Designing a small helical binder for a nucleotidyl transferase domain

Our target is a polymerase nucleotidyl transferase domain-containing protein from unclassified Ignavibacteria, and the chain we use may be just one domain of it.

The target sequence: MTNKVDAHLENILKILEQRLTTIFGLKLKKIILFGSYARGDYNNESDVDILMVIDEEHLSSYNTTLSKIELEFFSKYNLLFSIITENENYFDTNAARLPFLKNVNEEGVLVYG

The starting binder, a helical miniprotein of 77 residues: SRREFLASLRDEVLRGIAYESRTGIPIEFSDEIVRGLSPRAVAEAFAELKEENPEISEEAGVRILARFREAKEELRR

The site we will look at takes in a target helix running through Asn63, Ser67, Leu71 and Phe74, a strand from Ser82 to Ile84, and loops carrying Asn44 to Asp47, Asn78 and Leu80. Every structure and binding effect I describe is a computer prediction, not a measurement. Edits always refer to the binder, and each variant is built on, and compared with, the best design so far. At the outset, the binder has no reliably modelled position on the target.

We begin with R40T in helix 3, V62M in helix 4 and R77Y at the tail, none of which has established contacts. Predicted affinity decreases. The variant cannot be placed reliably either, so contacts offer no explanation.

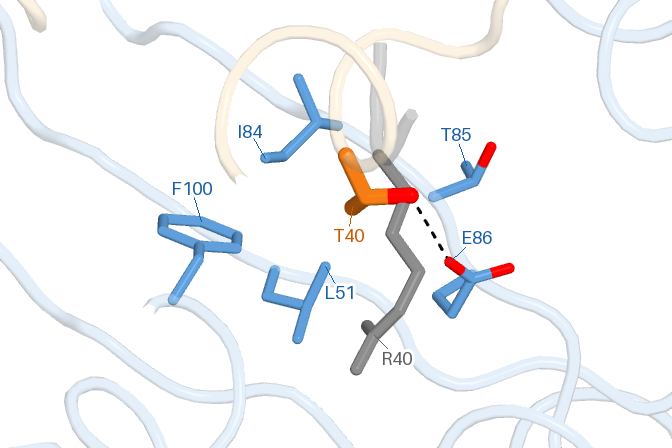
R40T with the old binder overlaid on the new pose, near target Leu51, Ile84 and Phe100; the old side chain is gray, the new one orange and target residues blue. Dashes in these pictures mark polar contacts in a single prediction; the text counts only contacts that most of the models share.

R69Y swaps a helix 4 arginine, with no known partner as yet, for an aromatic ring. Predicted affinity is lower, and the binder's placement remains uncertain.

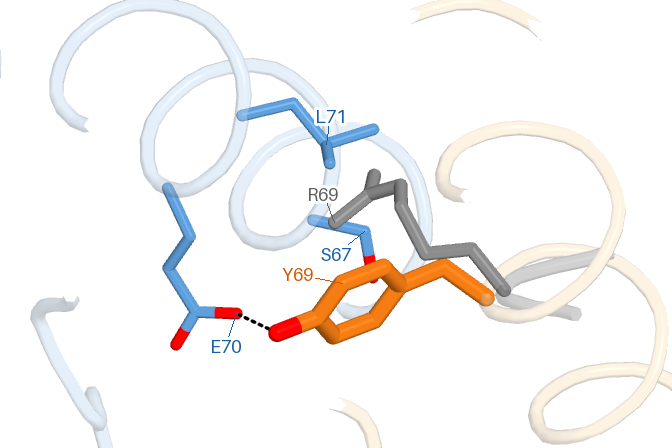
R69Y with the old binder overlaid on the new pose, near target Ser67, Glu70 and Leu71.

Next we pair R40M with A66D in helix 4, again with no starting contacts to go on. The pair is expected to reduce affinity, and no dependable pose emerges to tell us why.

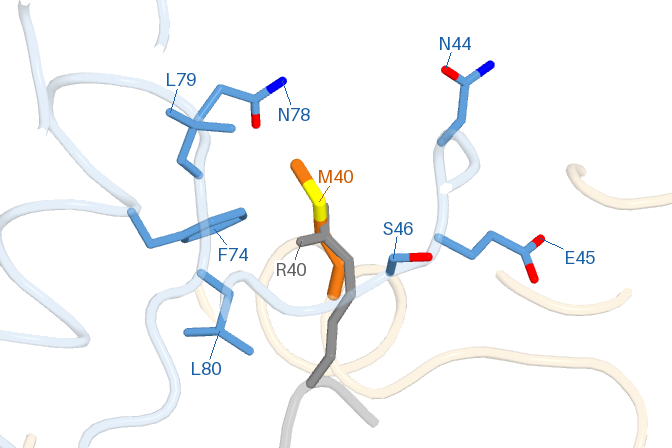
R40M beside target Asn44, Glu45, Phe74, Asn78 and Leu80.

Now take I17F in helix 1, G36P in helix 2 and R76A in helix 4, all without assigned partners. Predicted affinity falls. Proline can disrupt a helix, but with three edits and no trustworthy pose, that is only a guess.

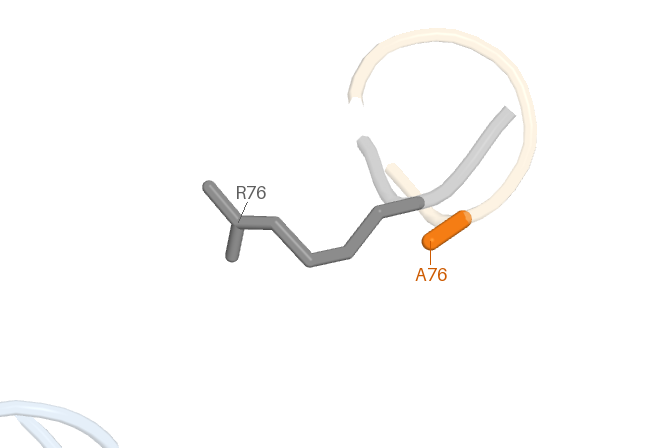
R76A with the old binder overlaid on the new pose and no target residue close enough to draw.

S38P changes the loop before helix 3, and A66L enlarges a helix 4 side chain; neither old residue has defined contacts. Predicted affinity increases, and we keep both. The binder now settles into a pose, with its Pro38 brushing target Glu45 and its Leu66 against target Asn63. A stiffer loop, extra packing surface or both could be responsible.

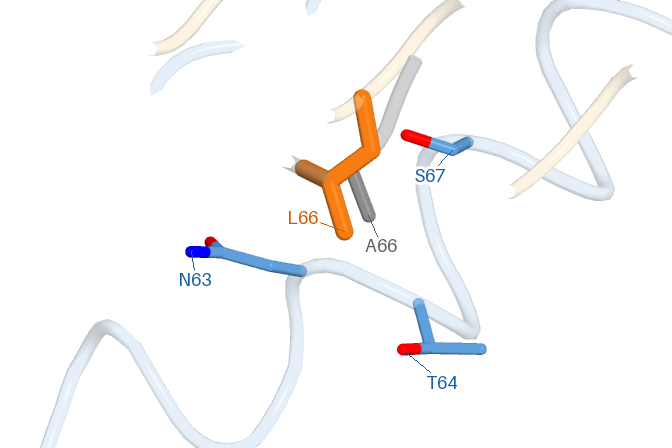
A66L beside target Asn63, Thr64 and Ser67.

P38F replaces that proline, which only grazes target Glu45. This is predicted to be damaging, and the pose becomes uncertain again. With so little contact to lose, proline may matter for the shape of the loop, or the large ring may fit poorly.

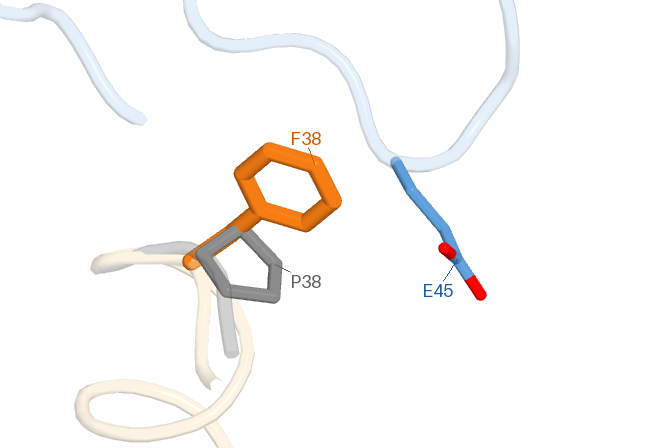
P38F beside target Glu45.

Consider P38K, A43F and L65F together. Binder Pro38 grazes target Glu45, Ala43 in helix 3 rests on target Phe74 and Leu80, and Leu65 in helix 4 meets target Leu71. The set is predicted to be tolerated, with no clear gain, so we leave it behind. Binder Lys38 and Phe43 keep the same partners, while Phe65 also reaches target Ser67, Glu70, Phe74 and Leu80. Losses elsewhere, including binder Arg40's packing on target Phe74, may offset this. Evidently proline is not indispensable at 38, at least in this combination.

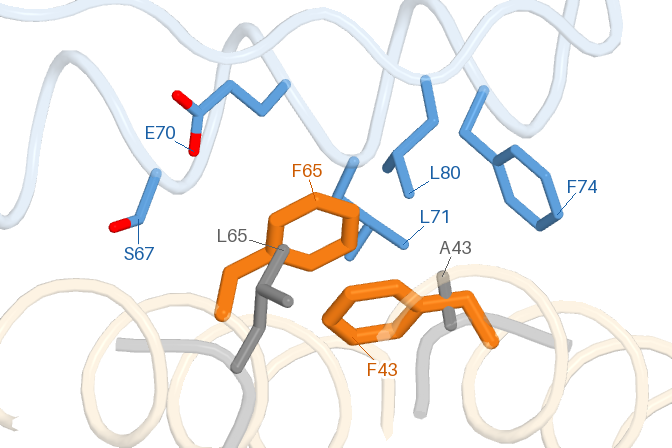
L65F and A43F among target Ser67, Glu70, Leu71, Phe74 and Leu80.

E58D shortens an acidic helix 4 side chain that just skims target Leu71. Predicted affinity rises sharply, and the edit stays. The aspartate itself still only skims that leucine. Elsewhere, binder Pro39 now packs on target Asp47, and binder Arg40 gains a backbone hydrogen bond to Asp47 and packing on target Leu80. Binder Arg69 gives up its links to target Asp47, Phe81 and Ser82. The benefit seems indirect, perhaps a reseating of the helices.

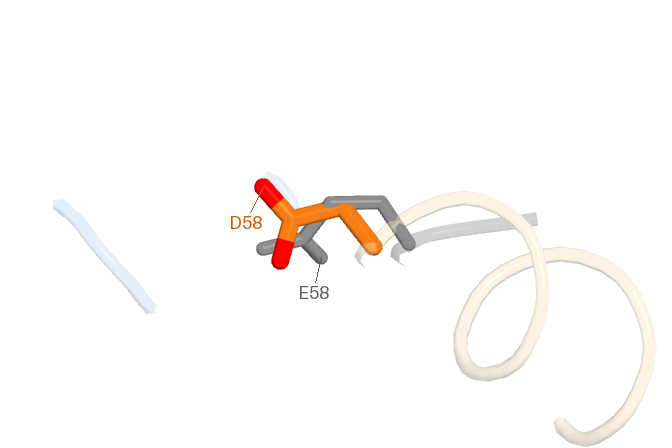
E58D, with no target residue close enough to draw.

Then come R10Q, P39N and V62M. Binder Arg10 in helix 1 lightly touches target Glu45, Pro39 in helix 3 packs on target Asp47 and Leu80, and Val62 lies against target Ser67 and Lys68. Predicted affinity is much lower, and no reliable pose survives. Lost charge, lost nonpolar packing and crowding are all candidates that we cannot separate.

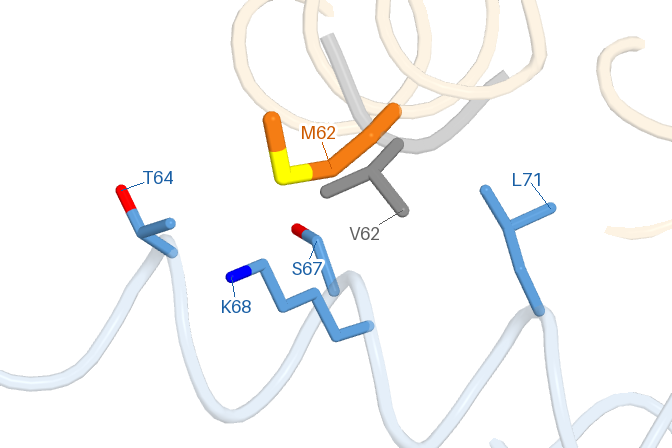
V62M beside target Thr64, Ser67, Lys68 and Leu71.

G61L adds a side chain to a helix 4 glycine that barely reaches target Leu71. Predicted affinity falls steeply, and the binder loses its defined position. There is probably too little room here for leucine.

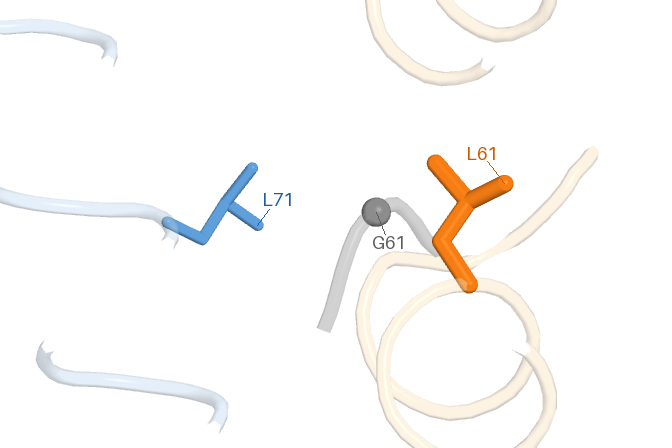
G61L beside target Leu71.

R40S trims an arginine that packs on target Glu45, Phe74 and Leu80, hydrogen bonds to target Asn78, and uses its backbone to bond to target Asp47. The edit is predicted to be severely damaging, leaving no dependable pose. Serine presumably cannot reach far enough to supply either the packing or the bonds to Asn78.

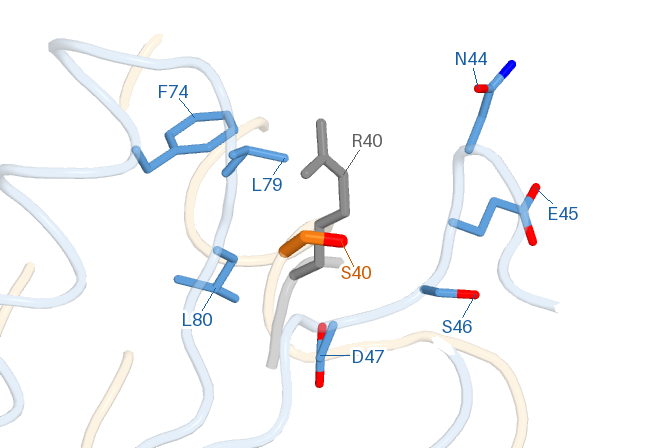
R40S beside target Asn44, Glu45, Asp47, Phe74 and Leu80.

A47I and D58V put branched, nonpolar groups at two marginal contacts: binder Ala47 in helix 3 with target Phe74, and binder Asp58 with target Leu71. Predicted affinity decreases greatly. Both new side chains make only glancing contacts, the isoleucine with target Leu71, Phe74 and Ser75, the valine with target Lys68 and Leu71. Target Asp47 loses binder Pro39 and Arg40 and pairs with binder Arg69 again. That partly reverses the shift we saw with E58D, which may outweigh a new salt bridge from binder Glu59 to target Lys68.

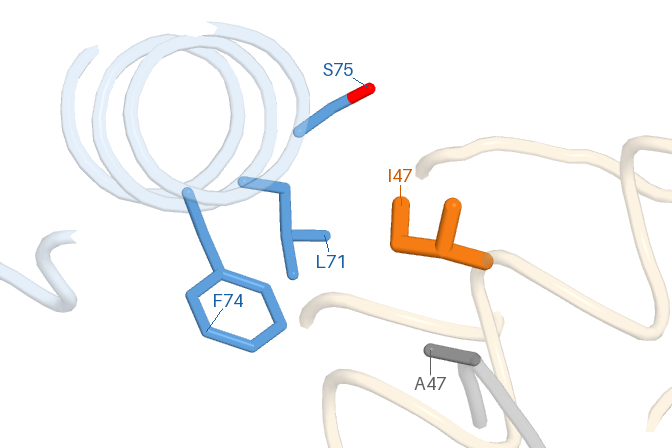
A47I beside target Leu71, Phe74 and Ser75.

Now we combine E12Q, P39M and R40K. Binder Glu12 in helix 1 has no lasting contact, Pro39 packs on target Asp47 and Leu80, and Arg40 spans target Glu45, Asp47, Phe74, Asn78 and Leu80. Predicted affinity is higher, and all three carry forward. Binder Gln12 makes no steady contact either, while Met39 packs on target Leu80 and adds a backbone hydrogen bond to target Asp47. Binder Lys40 keeps its own backbone bond to Asp47, packs on target Phe74, Asn78 and Leu80, and bonds to the backbones of target Asn44 and Asn78. Lysine, like arginine, offers a long carbon chain with a hydrogen-bonding tip, which plausibly suits this spot, though no single edit can claim the gain.

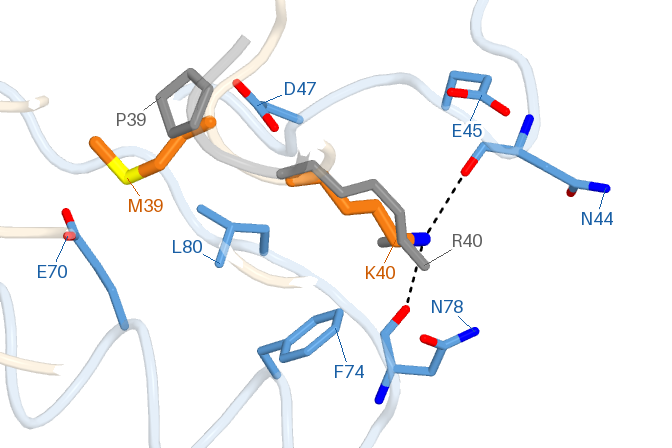
R40K and P39M among target Asn44, Glu45, Asp47, Phe74, Asn78 and Leu80.

D58G and L66M alter the binder's light touch on target Leu71 and its packing on target Asn63, respectively. Together they are expected to reduce affinity. The methionine reaches target Thr64 too, and new contacts appear elsewhere, but binder Arg69 loses its packing on target Asn63 and Leu66 and its bond to the backbone of target Ile83. A more flexible helix 4 might be the cause.

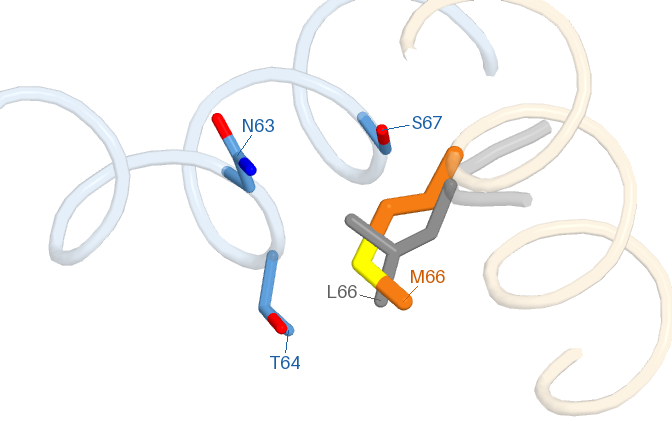
L66M beside target Asn63, Thr64 and Ser67.

L65R and R69V move a positive charge along helix 4. Binder Leu65 packs on target Leu71, while Arg69 packs on target Asn63 and Leu66, hydrogen bonds to target Ser67 and the Ile83 backbone, and forms a salt bridge with target Glu70. Predicted affinity falls a long way, and the pose is no longer credible. Valine cannot make those polar links, and a charge likely sits badly against Leu71; either could account for it.

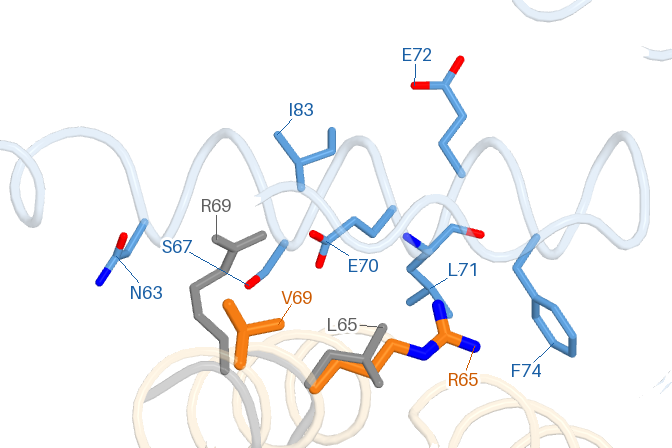
R69V and L65R overlaid on the earlier design's pose, near target Asn63, Ser67, Glu70, Leu71 and Ile83.

Take P38A, K40M and A43L. Binder Pro38 brushes target Glu45 and Asp47, Lys40 bridges the target's loops and Phe74, and Ala43 also rests on that ring. Predicted affinity is far lower, with no settled pose. Methionine has lysine's reach without its hydrogen-bonding tip, a plausible cause, although the other edits may contribute.

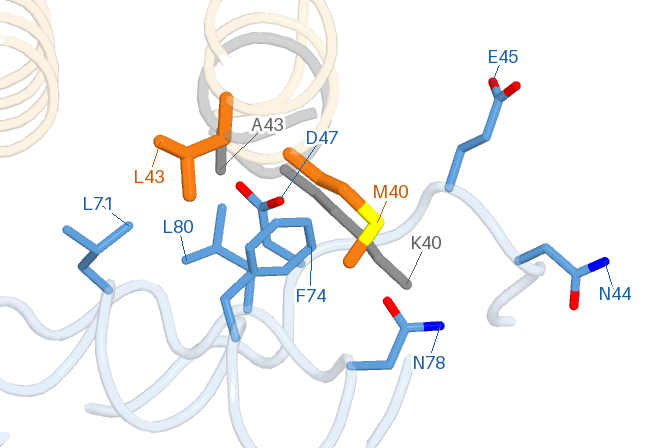
K40M and A43L near target Asn44, Asp47, Leu71, Phe74, Asn78 and Leu80.

E44Q neutralizes a helix 3 glutamate lying against target Phe74. Predicted affinity is about the same, so we retain glutamate. Glutamine packs on the same ring, suggesting that this contact does not depend on charge.

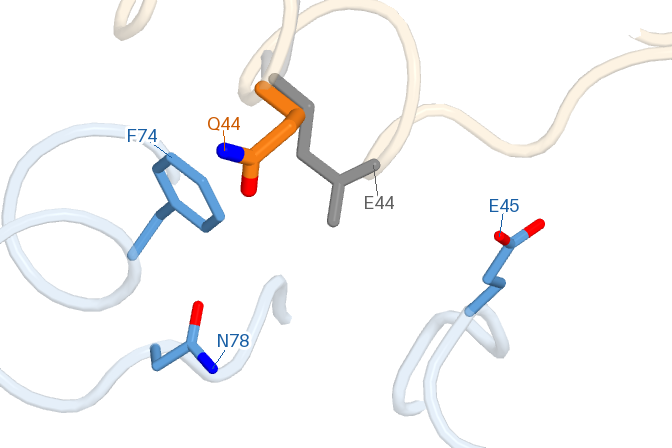
E44Q beside target Glu45, Phe74 and Asn78.

I64V shortens a helix 4 residue with no persistent target contact. Predicted affinity is essentially unchanged, and the edit is not kept. Valine has no steady partner either, so the interface probably has little to lose.

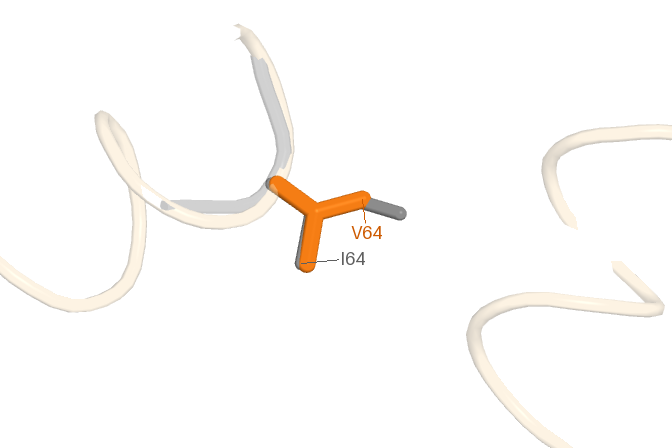
I64V, with no target residue close enough to draw.

The best design overall therefore carries E12Q, S38P, P39M, R40K, E58D and A66L. Its predicted affinity is far higher than at the start, and its interface is modelled with confidence.

Its sequence: SRREFLASLRDQVLRGIAYESRTGIPIEFSDEIVRGLPMKAVAEAFAELKEENPEISDEAGVRILLRFREAKEELRR

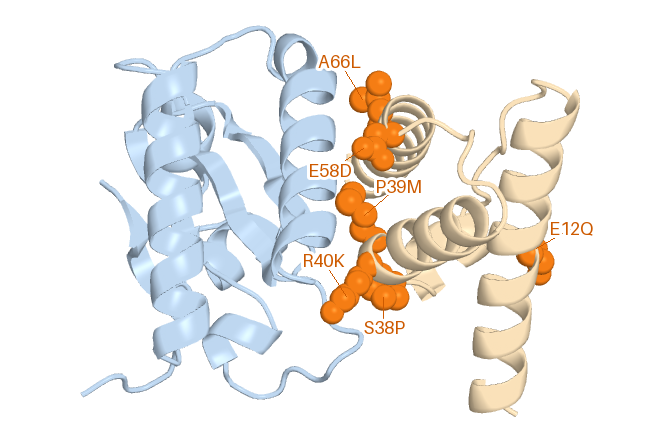
The final complex, with the target pale blue, the binder pale orange and side chains that differ from the start shown as orange spheres.

So what does this target want? On helix 3, the predictions favor lysine or arginine at binder position 40, long enough to cross target Phe74 and Leu80 and bond to the loop at Asn78. The binder backbone at 39 and 40 engages target Asp47, Met39 covers target Leu80, and positions 43 and 44 lie on target Phe74, with charge optional at 44. From helix 1, binder Arg10 pairs with target Glu45.

On helix 4, the predictions favor aspartate at 58 and glycine at 61. The best design packs binder Val62, Leu65 and Leu66 along the target helix, and uses Arg69 to link target Ser67, Glu70 and Ile83. Beyond that, binder Lys72, Glu73 and Arg76 meet target Ser82, Asn63 and Ile84 respectively, though their individual worth is untested. The predictions argue against serine at 40, leucine at 61 and phenylalanine at 38, and, less firmly, against giving up Arg69 or Asp58. Nor do they reliably reward extra contacts when those come at the expense of the ones at 40 and 69.